# Mutating a nanobody against a PadR transcription regulator

The target is a PadR N-terminal domain-containing protein: MNTLSYGLLGLLARRESSGYDLMLRIQPFWQAKHSQIYPLLSSMEEKQLLSSHWVQQSDKPDKKIYAITEKGMQKLREWMYQPIAPAVTKDELSLRTFCLWLTEIGIAVDIFEDRRIGYLEKKRYYEQILEGIPEDTREIGSKAFSNYVLATKGLMMAETELKWCDWVLELLRRQQHTTASKHGRTNFETLS

The starting binder is a nanobody (VHH): QVQLVESGGGVVQPGRSLRLSCAASGFFYSMPVMGWYRQAPGKQRELVARIDIVEDTINYADSVKGRFTISRDNSKNTMYLQMNSLKPEDTAVYYCAAIAVWLPEPLEDYWGQGTQVTVSS

Structure prediction before any mutation:
Amino acid sequence: MNTLSYGLLGLLARRESSGYDLMLRIQPFWQAKHSQIYPLLSSMEEKQLLSSHWVQQSDKPDKKIYAITEKGMQKLREWMYQPIAPAVTKDELSLRTFCLWLTEIGIAVDIFEDRRIGYLEKKRYYEQILEGIPEDTREIGSKAFSNYVLATKGLMMAETELKWCDWVLELLRRQQHTTASKHGRTNFETLS
Amino acid sequence: QVQLVESGGGVVQPGRSLRLSCAASGFFYSMPVMGWYRQAPGKQRELVARIDIVEDTINYADSVKGRFTISRDNSKNTMYLQMNSLKPEDTAVYYCAAIAVWLPEPLEDYWGQGTQVTVSS
């Protein structure tokens, strides 16, 4: 079983879900589409790690709901003893930053201003999430503990990314100011 | 708090165009699915158009296909519905909707307040 399979089991251990809902629920952890998820769900059902049933819906096709089994729970508990694989990241902003020498300073400022706004909103999101997690449920052994630790990581990462964007913008604006001073038109008044 | 704010509704003559906008405040990475619903008087709310960036798909209700176009500008956290060749049957309150996916787990539905579109001579 691969990491995505264990992730799907972990989500089902929290509550039963459709395959489509599982695709959405896994996105913060692991980017995956229907084509990757449904074969794994089918395989795990065949191995009796999960089960499924149909739920009737008014005016819609029946909805298939997956639930973890006791065998699936045991498999998930065993996975917690396995080594954790290194993270794999895709970071277009880092690649764009590597290529900044190919562009104008105004373009570079625009790139980081846009991203800074995004990180600020991400910070606000995690602040709101943390305000909604009761302090008396922040102990290990509860689902709230995992939520608290993960949301705190999200906040710390957003704050770090904001700090980085602000630092880059300071470097760029200082150079932009220096360039403007050199051309500051000094212009026709300063033909000295 | 995430908010969805619609704009661009109004009264127009048949055959004309309107563009609806939906601005998402306080957020940008956790809405992989966004769409437009509408509700005419005395009818149930129906899906008009949906954009799903996980599957890279766009879906339209049969009644609007070819006339309406949904798009999304991630840099502005704004979704649009371009409504061409409007018909009296398109008269409804239009709602922006999104599914947010949050760390660590919640799936949350968000709805705008609605904007009125009236197509009449």

The site is mostly helical. The target offers a hydrophobic patch at Met23, Leu24, Pro28 and Phe29, a basic cluster of Arg14, Arg15 and Arg25, and a helix carrying Glu121, Lys122 and Tyr125. Its Tyr20, Lys33 and His34 face the binder's CDR2.

All structures and binding effects here are inferred by computation, not observed. Numbering is sequential along each chain rather than by an antibody scheme, and "the template" means the best design so far.

## Trial 1: Asp52 to Gly, Pro104 to Ala

For these mutations, the model expects binding to fall sharply. In the template, Asp52 in CDR2 hydrogen-bonds to target Tyr20, while Pro104 in CDR3 rests against target Asn147 and Leu150. The smaller replacements probably give up that bond and some packing, but the variant cannot be placed reliably.

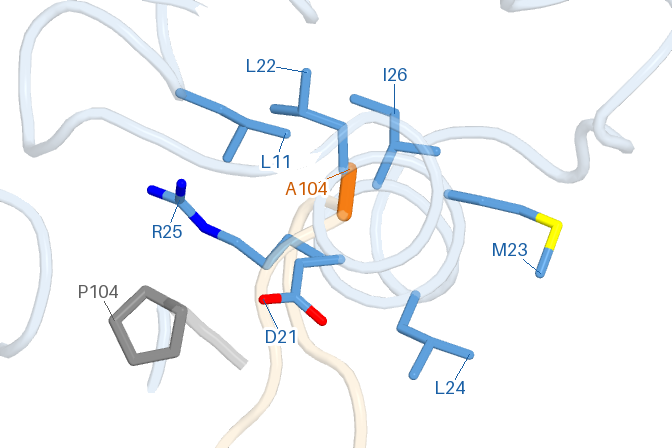
Pro104 to Ala, overlaid on the template's pose near target Leu11, Arg25 and Ile26, with the old side chain gray, the new one orange and target residues blue. In every panel, a dashed line is a polar contact in that particular model; the text goes by what most predictions agree on, which may be fewer bonds.

## Trial 2: Tyr29 to Leu, Glu105 to Arg

With this pair, the binder likely ranks far below the template. Tyr29 in CDR1 lies against target Lys122, and Glu105 in CDR3 forms salt bridges with target Arg14, Arg15 and Arg25. No dependable pose emerges. Charge repulsion at that cluster is a plausible cause, though losing the tyrosine may also matter.

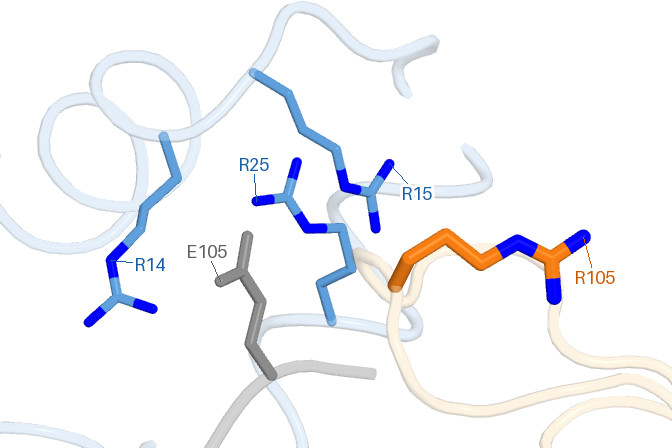
Glu105 to Arg, overlaid on the template's pose beside target Arg14, Arg15 and Arg25.

## Trial 3: Val33 to Trp, Glu55 to Thr

In this variant, interaction with the target is predicted to be disfavoured. Val33 in CDR1 only grazes target Tyr20 and Leu24, while Glu55 in CDR2 contacts target Met23 and His34 and hydrogen-bonds to the latter's backbone. Tryptophan may crowd the interface, or threonine may lack the reach, but the variant's placement is too uncertain to tell.

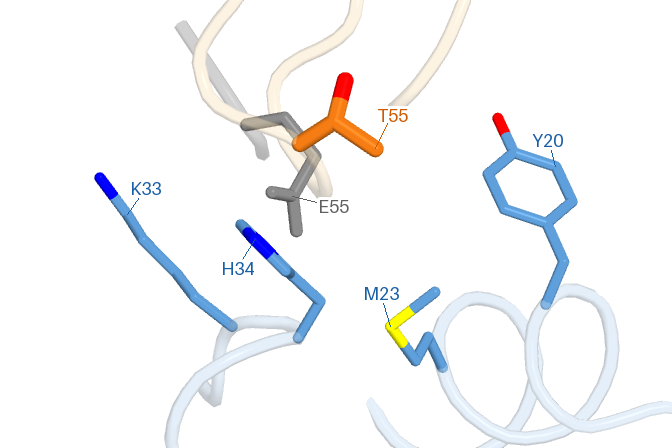
Glu55 to Thr, with target Tyr20, Met23, Lys33 and His34.

## Trial 4: Val101 to Trp, Pro104 to Thr

These CDR3 mutations are expected to weaken binding greatly. The template's Val101 sits on target Leu24 and Pro28, and its Pro104 on target Asn147 and Leu150. An indole may be too bulky here, and threonine removes proline's restraint on the loop. Without a trustworthy pose, both explanations stay tentative.

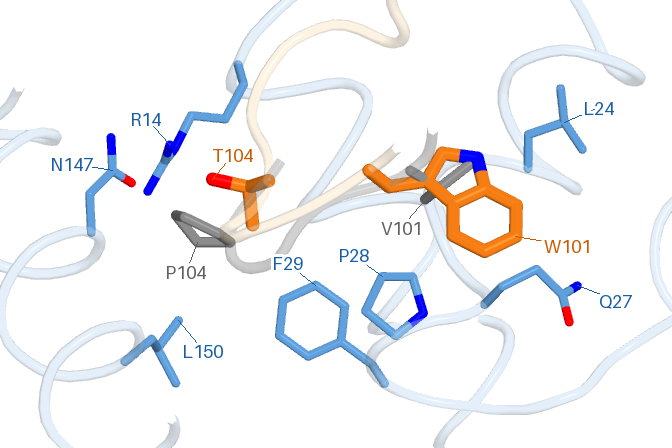
Val101 to Trp and Pro104 to Thr, overlaid on the template's pose near target Leu24, Pro28, Asn147 and Leu150.

## Trial 5: Asp52 to Thr, Leu103 to Val

Here the model expects binding to fall. Leu103 in CDR3 nestles among target Pro28, Phe29 and Tyr126, its backbone bonded to target Tyr125. The shorter valine may underfill that space, and threonine may not reproduce Asp52's bond to target Tyr20. The variant has no convincing binding geometry to check this against.

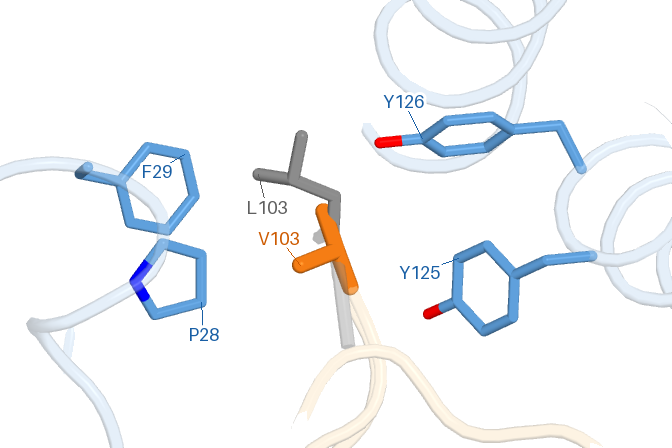
Leu103 to Val, with target Pro28, Phe29, Tyr125 and Tyr126.

## Trial 6: Pro32 to Leu

With this CDR1 mutation, the binder likely ranks above the template, and it becomes the new one. Leucine keeps proline's contact with target Leu24 and also reaches target Gln27. The added packing apparently outweighs losses elsewhere: binder Asp56 gives up its salt bridge with target Lys33, and binder Val101 and Leu103 come away from target Leu24 and Pro28, respectively.

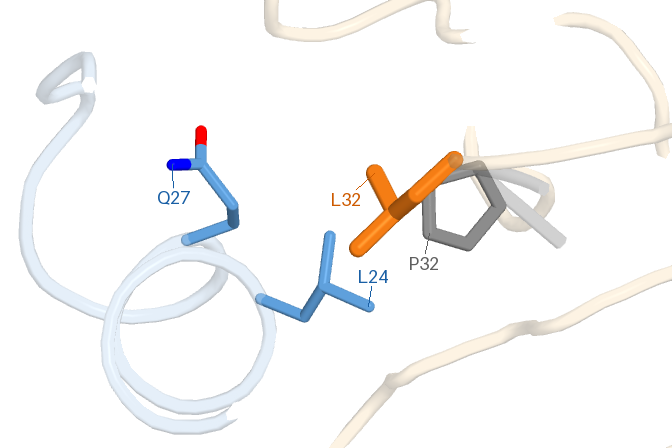
Pro32 to Leu, with target Leu24 and Gln27.

## Trial 7: Ile99 to Tyr, Trp102 to Asp

Under these CDR3 mutations, the modelled interaction is disfavoured. Position 99 still meets target Leu24 and position 102 still meets target Tyr125, though binder Leu107 loses target Asp21. The contacts explain little. A small, charged aspartate may simply be a poorer partner than tryptophan for a tyrosine ring.

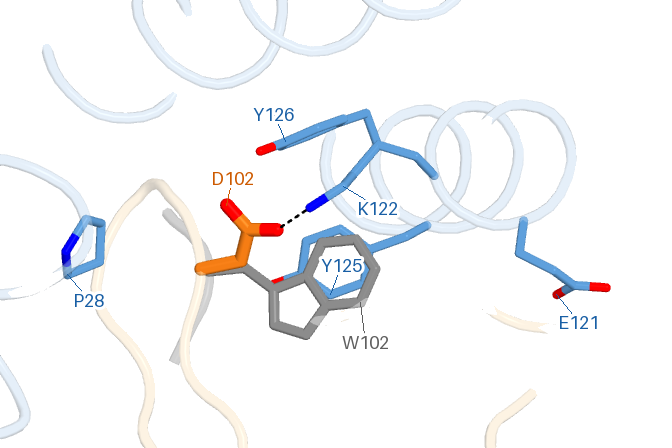
Trp102 to Asp, with target Pro28, Tyr125 and Tyr126.

## Trial 8: Val101 to Pro, Pro106 to Lys

This CDR3 pair is expected to improve binding, and both mutations join the template. Pro101 keeps valine's contact with target Pro28 and gains a backbone hydrogen bond to target Tyr125. Lys106 only brushes target Arg15, where proline had no lasting contact.

The backbone of binder Glu105 also gains a bond to target Arg25, while binder Glu55 loses a bond to target His34 and binder Leu107 leaves target Asp21. The loop may now present its backbone better, but neither mutation can be credited alone.

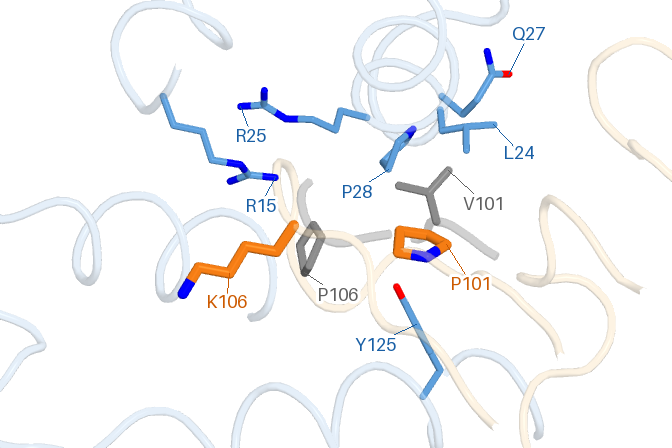
Val101 to Pro and Pro106 to Lys, with target Arg15, Arg25, Pro28 and Tyr125.

## Trial 9: Tyr29 to Phe

For this mutation, the model expects binding to drop steeply. Only a hydroxyl is removed, and in this template Tyr29 just skims target Glu121, yet the variant finds no reliable pose. So faint a contact does not explain the size of the loss.

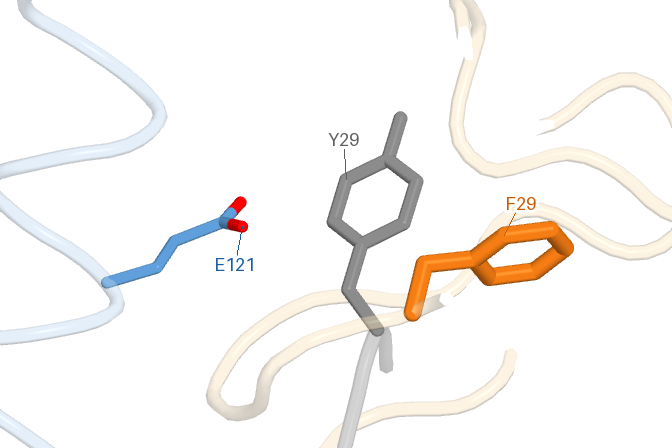
Tyr29 to Phe, with target Glu121.

## Trial 10: Leu32 to Ile

With isoleucine, the binder likely ranks below the template. It keeps target Leu24 but loses target Gln27, and binder Glu105 loses its backbone bond to target Arg25. Since the side chains are isomers, shape is the probable cause: leucine branches farther from the backbone and reaches a residue that both isoleucine and proline miss.

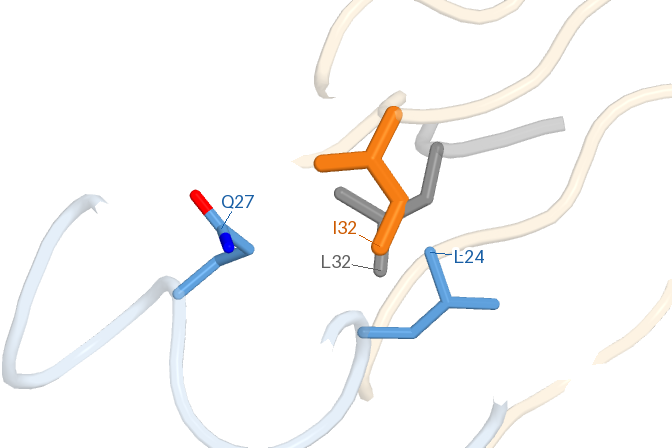
Leu32 to Ile, with target Leu24 and Gln27.

## Trial 11: Glu55 to Arg

Under this charge reversal, the computed interaction is strongly disfavoured. Glu55 lies against target Met23, Lys33 and His34 and bonds to the His34 backbone, whereas arginine settles on target Tyr20. Binder Pro101 and Glu105 also lose their backbone bonds to target Tyr125 and Arg25. A cation probably suits the neighbouring lysine poorly and cannot replace glutamate as a hydrogen-bond acceptor.

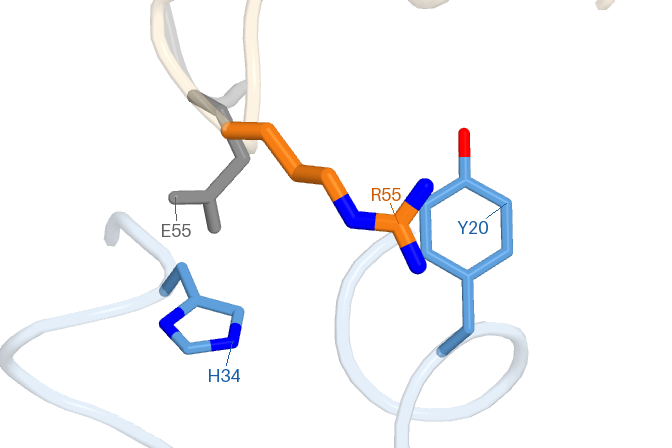
Glu55 to Arg near target Tyr20 and His34, with the template overlaid on the new pose.

## Trial 12: Leu32 to Pro, Asp56 to Gly

These mutations are expected to weaken binding substantially. Proline keeps target Leu24 but gives up target Gln27, while CDR2 position 56 has no stable contact either way. Binder Glu55 loses its bond to the target His34 backbone, and binder Pro101 its bond to target Tyr125.

Binder Val54 gains a backbone bond with target His34, and binder Glu55 and Leu107 pick up target Tyr20 and Asp21, apparently without compensating. The result fits a preference for Leu32, though glycine's flexibility may add to the loss.

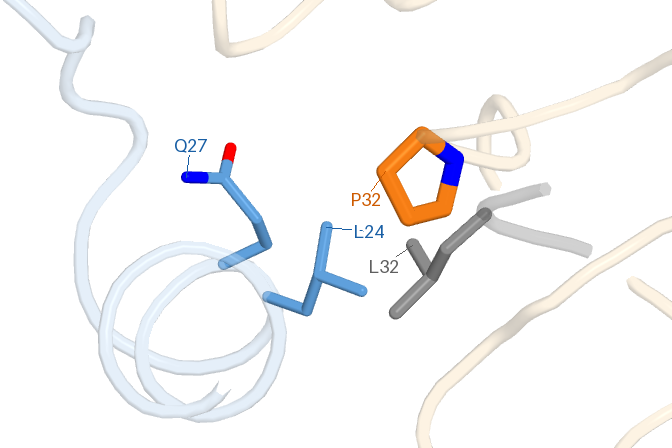
Leu32 to Pro, with target Leu24 and Gln27.

## Trial 13: Glu55 to Asp, Glu105 to Asp

For these shorter acids, the model expects binding to fall. Asp55 loses target Met23 and His34 and hardly reaches target Lys33. Asp105 holds on to target Arg14 and Arg15 but loses both the salt bridge and the backbone bond to target Arg25. Charge is unchanged, so reach seems to matter at one or both positions.

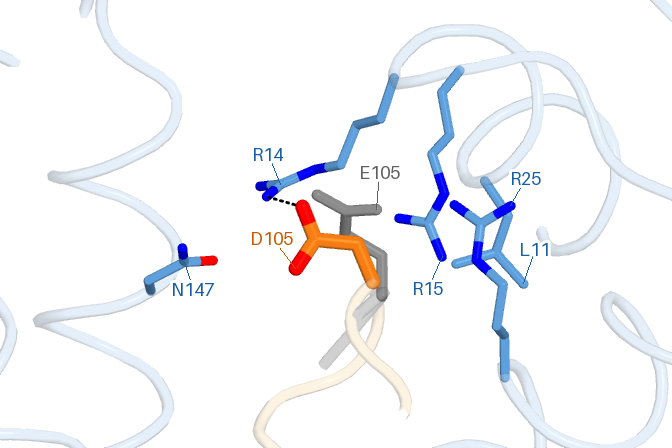
Glu105 to Asp, with target Arg14, Arg15 and Arg25.

## Trial 14: Arg50 to Phe, Pro104 to Leu

With this pair, the binder likely ranks above the template, and both mutations are kept. In CDR2, Phe50 trades arginine's hydrogen bond to target Tyr20 for a glancing contact. Where Pro104 touches target Phe29 and Leu150, Leu104 fits against target Leu11, Ile26 and Phe29, and its backbone bonds to target Arg25.

Binder Trp102 gains target Ile133 and Asn147, and binder Leu103 gains target Ala151. Leucine offers more hydrophobic surface and a backbone NH that proline lacks, which could explain the gain, but its effect is not separated from that of Phe50.

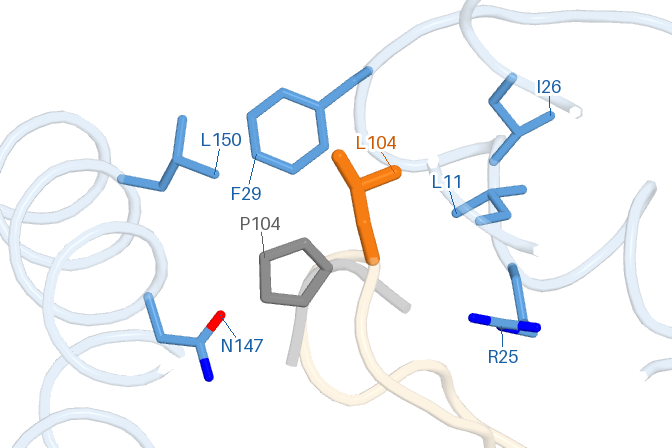
Pro104 to Leu, with target Leu11, Arg25, Ile26, Phe29 and Leu150.

## Trial 15: Tyr29 to Phe

On the updated template, this mutation is predicted to strongly disfavour the interaction. Tyr29 now rests on target Glu121 and Lys122, whereas phenylalanine holds no consistent contact and the pose shifts. Binder Met31 and Trp102 gain target Tyr125, but binder Leu32 loses target Leu24 and Gln27, and binder Glu55 loses target Met23. The hydroxyl may suit these charged surroundings, although no specific hydrogen bond accounts for it.

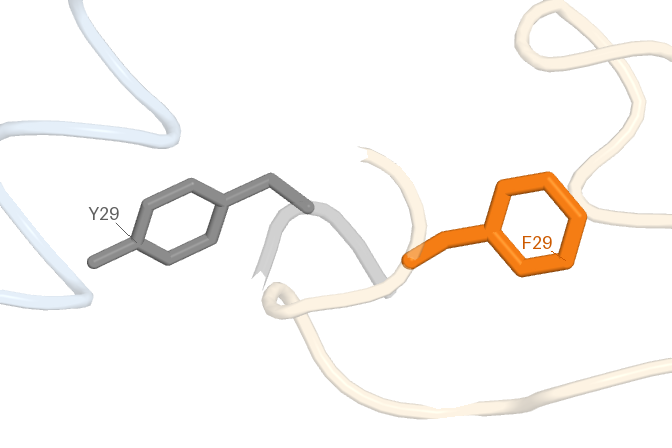
Tyr29 to Phe, with the template overlaid on the new pose.

## The best design and what the target wants

The best design comes from trial 14 and carries Pro32 to Leu, Arg50 to Phe, Val101 to Pro, Pro104 to Leu and Pro106 to Lys. It is predicted to bind far better than the starting nanobody, with a confidently modelled interface.

Its sequence is: QVQLVESGGGVVQPGRSLRLSCAASGFFYSMLVMGWYRQAPGKQRELVAFIDIVEDTINYADSVKGRFTISRDNSKNTMYLQMNSLKPEDTAVYYCAAIAPWLLEKLEDYWGQGTQVTVSS

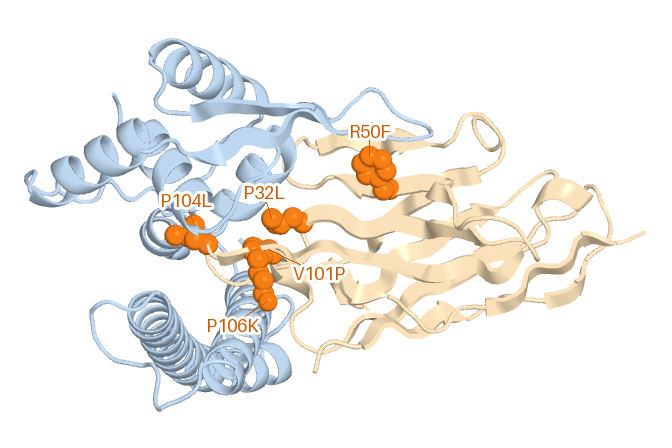
The final complex, with the target pale blue, the binder pale orange and side chains that differ from the start as orange spheres.

In CDR1, the predictions favour leucine at 32, spanning target Leu24 and Gln27, and tyrosine at 29, beside target Glu121 and Lys122. In CDR2, they favour glutamate at 55, reaching target Lys33 and His34. Single mutations support each of these choices.

The evidence elsewhere comes from paired mutations and is less certain. It favours keeping Asp52 for target Tyr20, and a hydrophobic CDR3 stretch of Pro101, Trp102, Leu103 and Leu104 whose backbone bonds to target Tyr125 and Arg25. Next to that stretch, binder Glu105 supplies a long acidic side chain for the target's arginine cluster.

The predictions argue against proline or isoleucine at binder position 32, phenylalanine at 29 and arginine at 55. More tentatively, they disfavour a positive charge at 105, shortening the acids at 55 and 105, and small or polar replacements at 102 to 104.